# Nanobody edits against an N-acetylmuramoyl-L-alanine amidase

The target is N-acetylmuramoyl-L-alanine amidase from Terrabacteria group bacterium ANGP1.

Target sequence: MPEDYQIIDLTLTLPRNPNSPYTPRNMASIHWIVVHHSAGPPDQTPETIARFHVETRGWSGIGYNHLIYEDGRIFAGRPLDVLPACVKGHNEESLCICFVGDFSTLPPSRTAIAAGIWLTRLLRNAYPQIIGLRGHREMPDQATPCPGAAFDLAGYRAQAGMLA

Starting nanobody, numbered sequentially along the chain: QVQLVESGGGSVQPGGSLRLSCVVSGYTLSIDSIGWFRQVPGKGLEWVSGIDFYEGNTYYADSVKGRFTISQDNAKNTVYLQMNSLKPEDTAMYYCAADDSNEPTKITYDYWGKGTQVTVSS

Backbone model:
């Protein structure tokens, strides 16, 4: 078991919208881990993503709960006990992990996938109300290719021991 | 495709009110947000207000805060801009635009209405 993974906690340091506080949620409502890609450069920083969400979209803060980079770094962004902004109409039941990069044609690195599996297993064990894992496009009423056609969702679920 | 049709423009005296409507039709699942923009002749477009469908939040340019209110009626696929305490400097062609990026990290206004004129004068 790799013991070197850690989550770098940015929940208190990333940009926030001073006029739009986070909305609390009941942790018991979280049923799905939902994977995303950022659909942009793989080196886009957590601060740059958060500034786009706050300054351009007007959101309360970064929309995702976690970010995973191609080198395997894991960051915590939006706290789990508030509504994320990641799945239109389904934020309440979603815990959102974003793989930073565009995976329309090439998959995430093996390093990123390993980090994501580690985090997914950690979260599954910590929150037994989570019943499965889906890509953003697999959630109800979504019109998106996210997390990209090259993201092997079935393989990811199998490695993480998760249901669809 | 997505189509946008604005209505509700007209002439009003300073201090008056108007409500603009933006009726959205077509493939609306692809729409992440709706923005209102305005253009004074001879000047560029100015963002006025927006409504986001991920968080449901509403946003305003500083020049209109406290006077304008954006809202939606999902049953009618319509976004409204209530404009109160109108000033002569609010005179412009008003457009609604739809963001169809389908990604939280992008915003792309690919669909625009033809606009509705608002004139504030004595």
């Amino acid at each position: 078991m790799p013991e070197d993974y850690q989550i770098i906690d940015l929940t208190l340091t990333l940009p926030r919208n001073p006029n739009s506080p986070y909305t609390p949620r009941n942790m018991a409502s979280i049923h799905w881990i939902v994977v995303h890609h950022s659909a942009g450069p793989p080196d886009q920083t957590p601060e740059t993503i958060a500034r786009f969400h706050v300054e351009t979209r007007g959101w309360s803060g970064i929309g995702y709960n976690h970010l995973i980079y191609e080198d395997g770094r894991i960051f915590a962004g939006r706290p789990l006990d508030v509504l994320p902004a990641c799945v239109k109409g389904h934020n309440e039941e979603s815990l959102c992990i974003c793989f930073v990069g565009d995976f329309s044609t090439l998959p995430p690195s093996r390093t990123a996938i390993a980090a994501g599996i580690w985090l997914t297993r950690l979260l599954r064990n910590a929150y037994p109300q989570i019943i499965g894992l889906r890509g953003h496009r697999e959630m109800p009423d979504q019109a998106t290719p996210c997390p990209g056609a090259a993201f092997d969702l079935a393989g990811y679920r199998a490695q993480a021991g998760m249901l669809a | 495709q997505v189509q946008l049709v604005e209505s509700g423009g007209g002439s009003v005296q300073p201090g008056g009110s108007l409500r603009l409507s933006c009726v959205v039709s077509g493939y609306t699942l692809s729409i992440d947000s709706i923005g209102w923009f305005r253009q004074v002749p001879g000047k560029g477009l100015e963002w006025v207000s927006g409504i986001d469908f991920y968080e449901g939040n509403t946003y305003y340019a500083d020049s209109v805060k406290g006077r304008f209110t954006i809202s939606q009626d999902n049953a009618k696929n319509t976004v409204y801009l209530q404009m109160n305490s109108l000033k002569p400097e609010d005179t412009a062609m008003y457009y609604c635009a739809a963001d169809d990026s389908n990604e939280p990290t992008k915003i792309t206004y690919d669909y625009w209405g033809k606009g509705t004129q608002v004139t504030v004068s004595s």

All structures and all effects of sequence changes are inferred from a predictive model, not measured.

## The CDR3 loop and its neighbours

Trial 1 combines p.Tyr27Arg (CDR1), p.Asn57Gln (CDR2) and p.Thr105Val (CDR3), and is predicted to bind about as well as the starting nanobody. Arg27 only grazes target Ala143, where tyrosine packed, while Gln57 keeps the hydrogen bond to target Ser20. Val105, lacking a hydroxyl, exchanges a hydrogen bond and packing at target Ser38 for packing against target Phe52. The starting design remains the reference, the best design so far, on which each trial is built and judged.

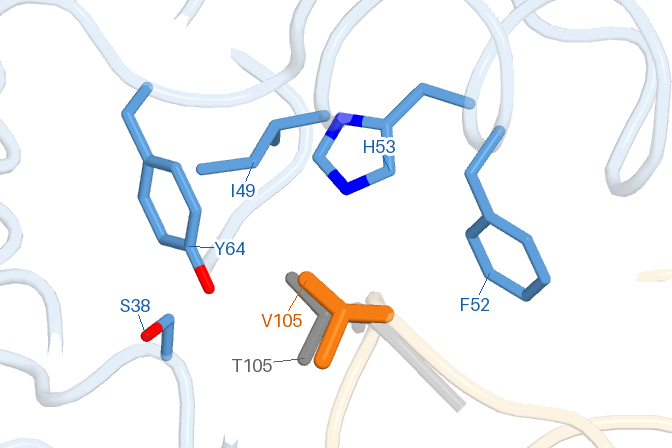
The p.Thr105Val edit, with the old side chain in gray, the new one in orange and target residues, including Ser38 and Phe52, in blue. Here and below, any dashes link polar atoms that lie close in one sampled model; the description keeps to bonds found in a majority of the models.

In trial 2, p.Pro104Asp in CDR3 makes binding far less likely, by the model. Binder Pro104 rests against target Trp59 and Tyr64, and its backbone hydrogen-bonds to target His53 and Arg57. The variant cannot be placed reliably, but a carboxylate is plausibly a poor match for this aromatic surface.

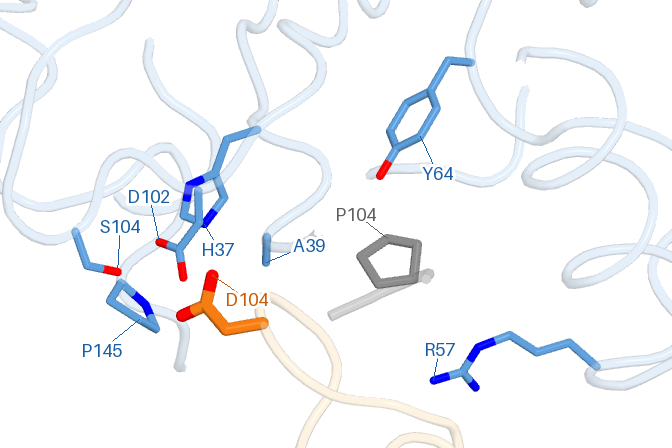
The p.Pro104Asp variant laid onto the reference pose, near target His37, Arg57 and Tyr64.

Trial 3, p.Asp32Asn in CDR1, is predicted to bind worse. Binder Asp32 forms salt bridges with target Arg57 and Lys88, whereas the variant's contacts are uncertain. Asparagine is similar in size but neutral, which suggests that the charge matters.

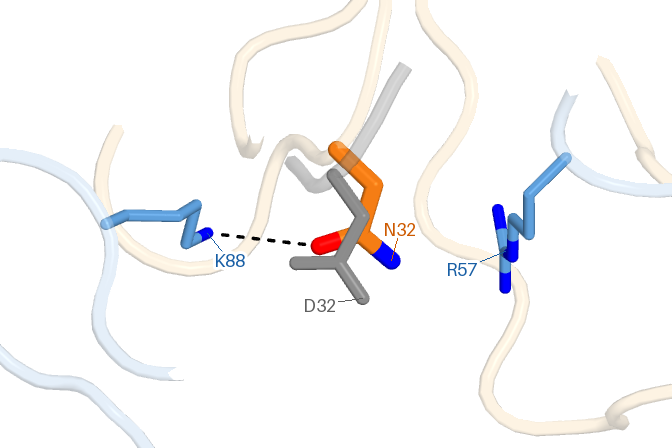
The p.Asp32Asn edit beside target Arg57 and Lys88.

With p.Ile107Arg in CDR3, trial 4 is less likely to bind, by the model. Binder Ile107 packs against target Phe52, and no dependable pose emerges for its replacement. A charged, flexible side chain may serve this hydrophobic contact less well.

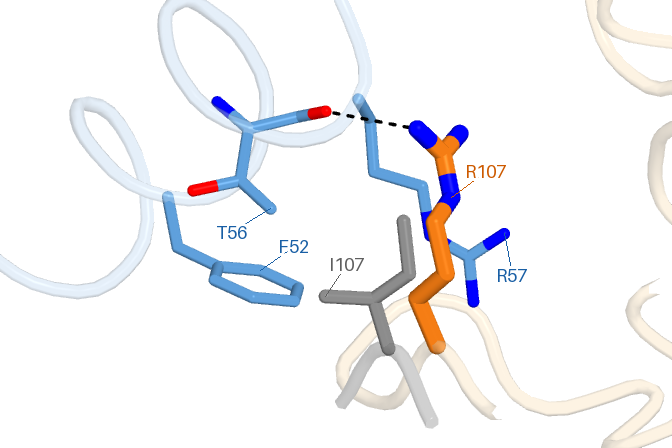
The p.Ile107Arg edit with target Phe52, Thr56 and Arg57.

Trial 5 introduces p.Asp52Glu in CDR2 and is predicted to bind far worse. Binder Asp52 both hydrogen-bonds to and packs against target Trp59. The variant's placement is unresolved, but since the charge is unchanged, the extra length may be hard to accommodate in this particular sequence.

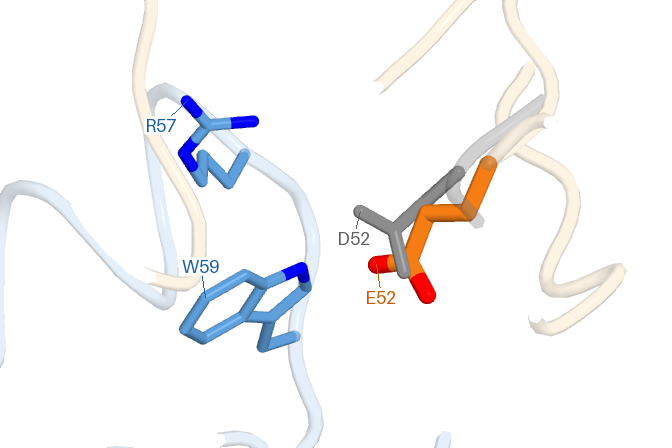
The p.Asp52Glu variant laid onto the reference pose, with target Arg57 and Trp59.

In trial 6, p.Pro104Tyr leaves predicted binding about the same. Binder Tyr104 lies against target Gln44 and Phe52 instead of proline's partners, and binder Asn102, Thr105 and Lys106 lose their hydrogen bonds to target Thr144, Ser38 and Arg57, respectively. The new packing may offset those losses, so proline is not the only workable residue. The edit is not kept.

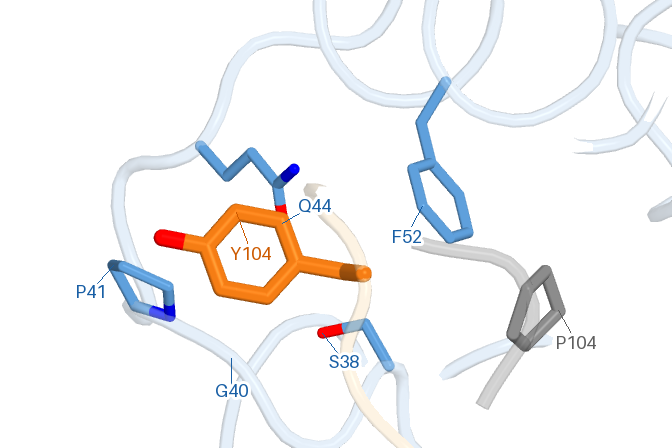
The p.Pro104Tyr edit, with the old binder laid onto the new pose near target Gln44 and Phe52.

## The aromatic residues of CDR2

Trial 7, p.Phe53Val, is far less likely to bind, by the model. Binder Phe53 makes only marginal contact with target Lys88, and the variant has no reliable placement. The contacts do not explain so large a loss.

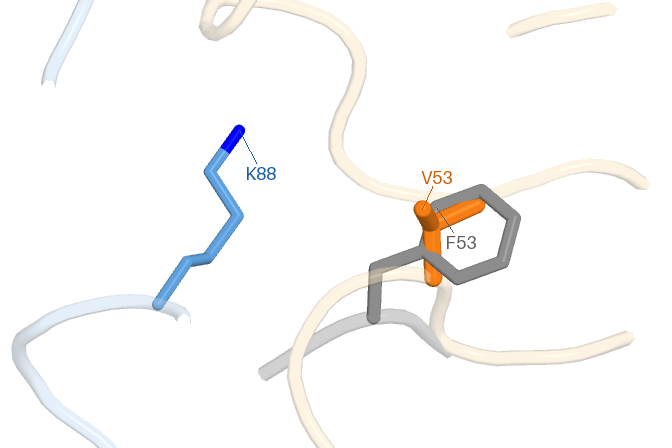
The p.Phe53Val variant laid onto the reference pose, beside target Lys88.

Trial 8 joins p.Tyr27Ile, p.Tyr54Phe and p.Pro104Ile, and the result is predicted to bind worse. In the reference, binder Tyr54 packs among target Trp59, Ala85, Cys86 and Lys88, with a hydrogen bond from its backbone to target Asn91. Binder Tyr27 and Pro104 also contact the target. With all three loops changed and the new pose uncertain, no single edit can be blamed.

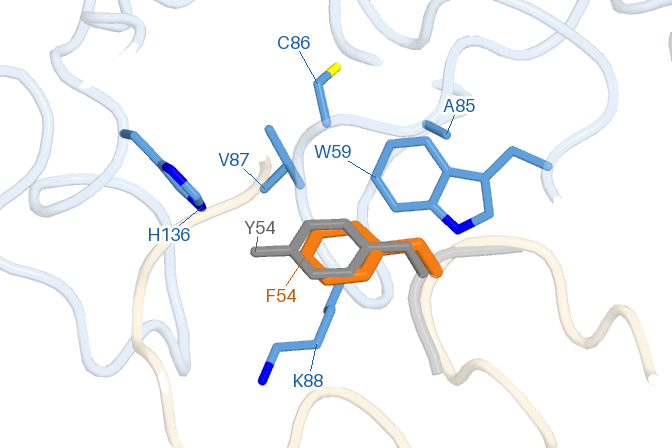
The p.Tyr54Phe edit among target Trp59, Ala85, Cys86 and Lys88.

In trial 9, p.Tyr59Arg is predicted to bind better. Binder Tyr59 packs against target Arg57 and Gly58 and hydrogen-bonds to the latter's backbone. Arg59 keeps that packing, extends it to target Thr56 and bonds to the Thr56 backbone instead. A long side chain ending in several hydrogen-bond donors probably suits the backbone carbonyls here, where a target helix gives way to a loop. This design becomes the reference.

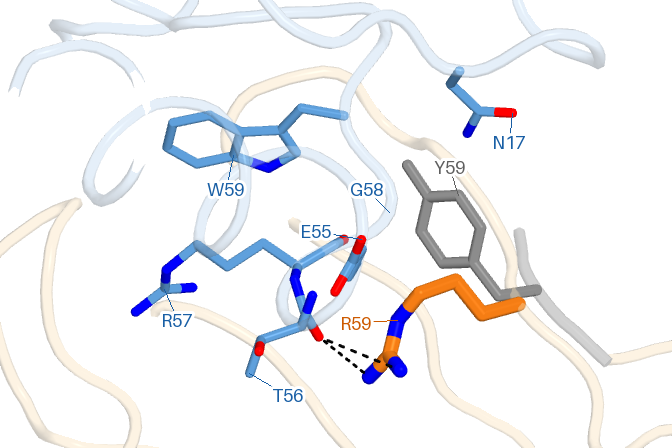
The p.Tyr59Arg edit with target Glu55, Thr56, Arg57 and Gly58.

Trial 10 makes p.Tyr54Arg, and binding is far less likely, by the model. The model finds no trustworthy arrangement to replace the broad packing of binder Tyr54. Arginine presumably fits poorly on a largely nonpolar patch bordered by the positive charge of target Lys88.

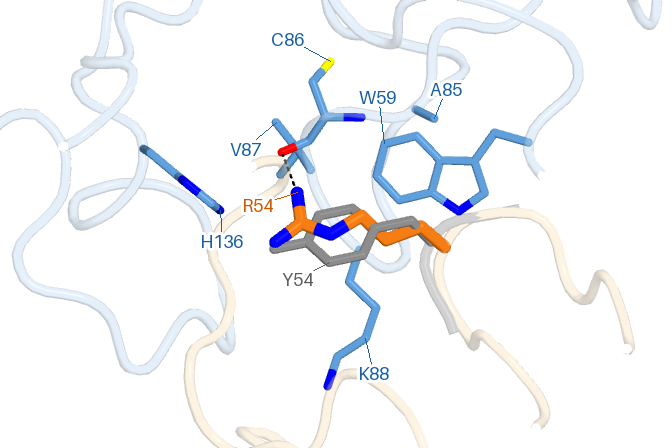
The p.Tyr54Arg edit with target Trp59, Val87, Lys88 and His136.

## The acidic residues around target Arg57

Trial 11 applies p.Asp52Glu to the reference carrying Arg59, and is about as likely to bind, by the model. Binder Asp52 has a salt bridge to target Arg57 in this reference. Glu52 loses it but retains both kinds of contact with target Trp59. Elsewhere, binder Tyr54 gains packing against target Val87, and binder Lys106 stops packing against target Ala39. The contrast with trial 5 suggests that tolerance of the longer acid depends on the surrounding sequence. Asp52 stays.

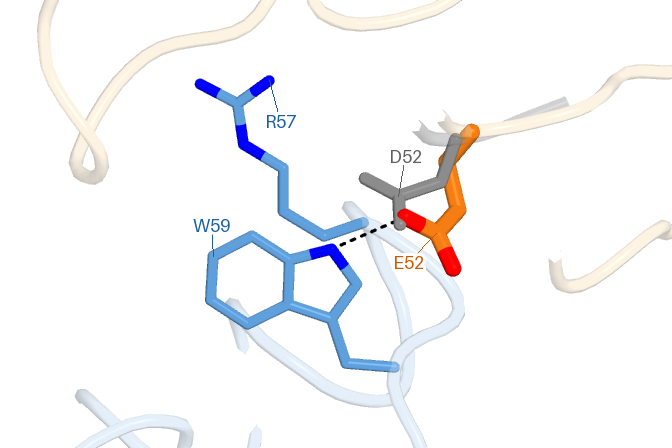
The p.Asp52Glu edit beside target Arg57 and Trp59.

With p.Asp99Tyr in CDR3, trial 12 is predicted to bind worse. Packing replaces the salt bridge from binder Asp99 to target Arg57. Binder Asp52 also loses its bridge to that arginine, and binder Arg59 no longer packs against target Thr56 and Gly58. An aromatic contact appears not to make up for the charge pairing.

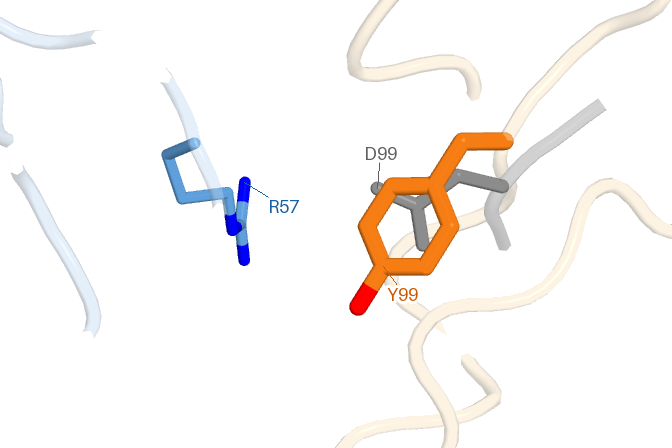
The p.Asp99Tyr edit next to target Arg57.

The model rates trial 13, p.Asp32Leu, less likely to bind. Binder Leu32 touches target Arg57 but cannot form aspartate's salt bridges to it or to target Lys88. Binder Asp52 loses its salt bridge too, and hydrogen bonds disappear from binder Asn57 to target Gly58 and from binder Glu103 to target His37, although binder Tyr54 gains contact with target Val87. Together with trial 3, this points to a preference for negative charge at binder position 32.

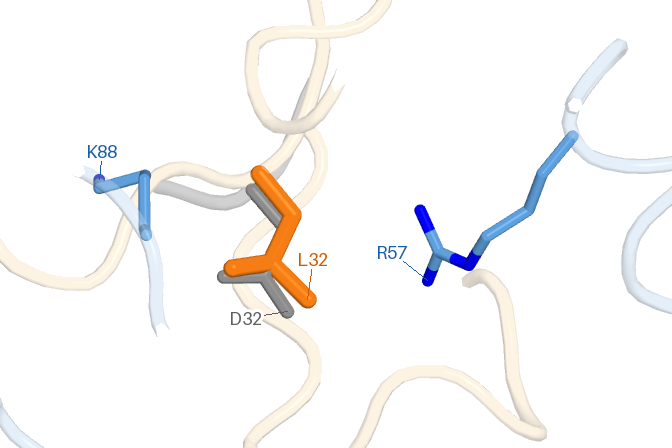
The p.Asp32Leu edit with target Arg57 and Lys88.

Trial 14 combines p.Asp52Leu, p.Asn57Leu and p.Ser101Ala, and is predicted to bind far worse. In the reference, binder Asp52 bonds to target Arg57 and Trp59, binder Asn57 to target Ser20 and Gly58, and Ser101 in CDR3 to target Arg57. The variant's pose is uncertain. Removing these polar groups together probably disrupts the network, though each edit's share is unknown.

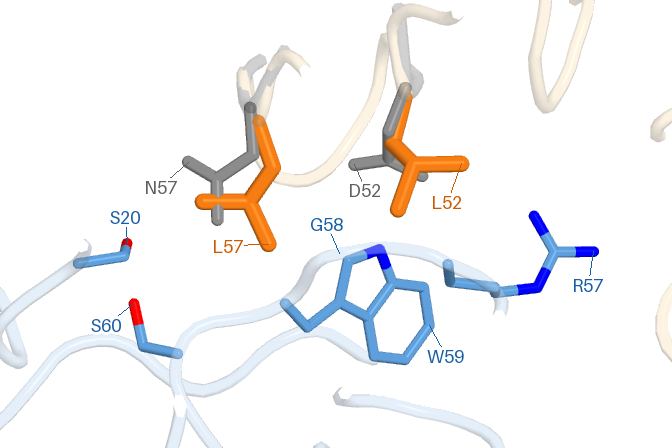
The p.Asn57Leu and p.Asp52Leu edits laid onto the reference pose, near target Ser20, Arg57, Gly58 and Trp59.

## The target loops around Lys88 and Cys146

Trial 15 brings together p.Leu29Trp and p.Ser30Arg in CDR1 with p.Glu103Ile in CDR3, and is more likely to bind, by the model. Trp29 preserves leucine's backbone hydrogen bond to target Lys88 and its packing against target Asp141. Arg30 packs against target Ala143, which serine scarcely reached, while binder Tyr27 loses that contact.

Ile103 gives up glutamate's hydrogen bond to target His37 and its contact with target Ala39. It packs against target His37 and Cys146 instead, keeping its backbone bond to target Arg57. Binder Tyr54 and Pro104 gain contacts with target Val87 and Cys86, respectively. Closer nonpolar packing may explain the improvement, but no edit is isolated. All three pass into the new reference.

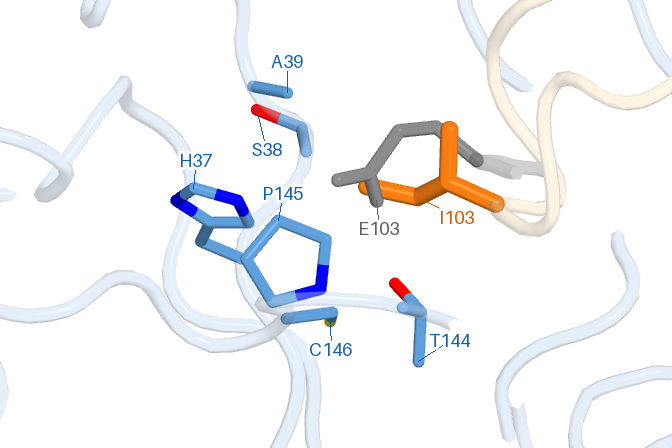
The p.Glu103Ile edit with target His37, Ala39 and Cys146.

In trial 16, p.Tyr54Phe alone is predicted to bind far worse. Binder Phe54 retains most of tyrosine's packing but loses the contact with target Val87 and the backbone hydrogen bond to target Asn91. Binder Asp52 loses its salt bridge, binder Ile103 trades packing against target Cys146 for Ala39, and binder Pro104 trades target Cys86 for His53. The hydroxyl has no identified bonding partner, so it may act by helping to seat the ring and nearby loops.

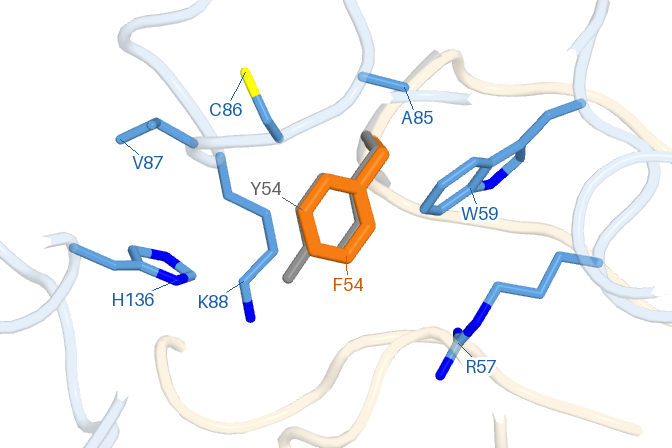
The p.Tyr54Phe edit with target Trp59, Cys86, Val87 and His136.

Trial 17, p.Phe53His, leaves the modelled likelihood of binding essentially unchanged. Both rings pack against target Lys88. Set beside the valine result, which comes from an earlier reference, this suggests that a flat ring suits binder position 53. The reference keeps Phe53.

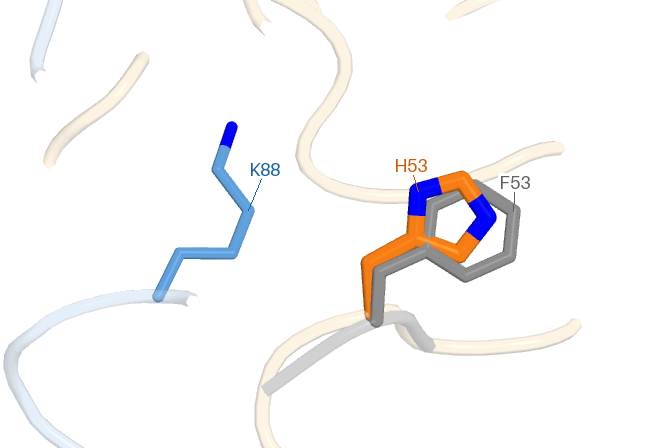
The p.Phe53His edit beside target Lys88.

## The interface as a whole

The best design is that of trial 15, carrying p.Leu29Trp, p.Ser30Arg, p.Tyr59Arg and p.Glu103Ile. It is predicted to bind far better than the start, with moderate confidence in the modelled interface.

Final sequence: QVQLVESGGGSVQPGGSLRLSCVVSGYTWRIDSIGWFRQVPGKGLEWVSGIDFYEGNTRYADSVKGRFTISQDNAKNTVYLQMNSLKPEDTAMYYCAADDSNIPTKITYDYWGKGTQVTVSS

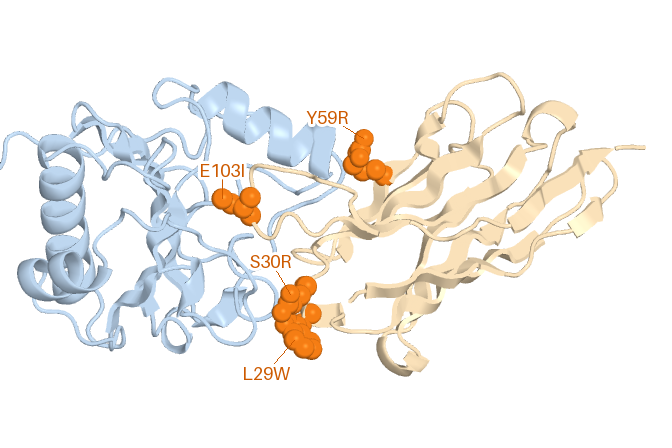
The final complex, with the target in pale blue, the binder in pale orange and the side chains that differ from the start as orange spheres.

The predictions favor a binder that meets target Arg57 and Lys88 with acidic side chains. Aspartate suits binder positions 32, 52 and 99, and glutamate at 52 is tolerated only in the design carrying Arg59. They also favor tyrosine at binder position 54, against target Trp59 and the loop from Ala85 to Lys88, a ring at binder position 53, and arginine at binder position 59 to reach the backbone of target Glu55 and Thr56.

In CDR3, the model prefers isoleucine to arginine at 107 and accepts proline or, with rearranged contacts, tyrosine at 104. Binder Trp29, Arg30 and Ile103 are favored as a set. The changes to avoid, by these predictions, are neutralizing the binder's acidic cluster, replacing Tyr54 even with phenylalanine, shrinking Phe53 to valine, and placing aspartate at 104 or arginine at 107 against the target's aromatic residues.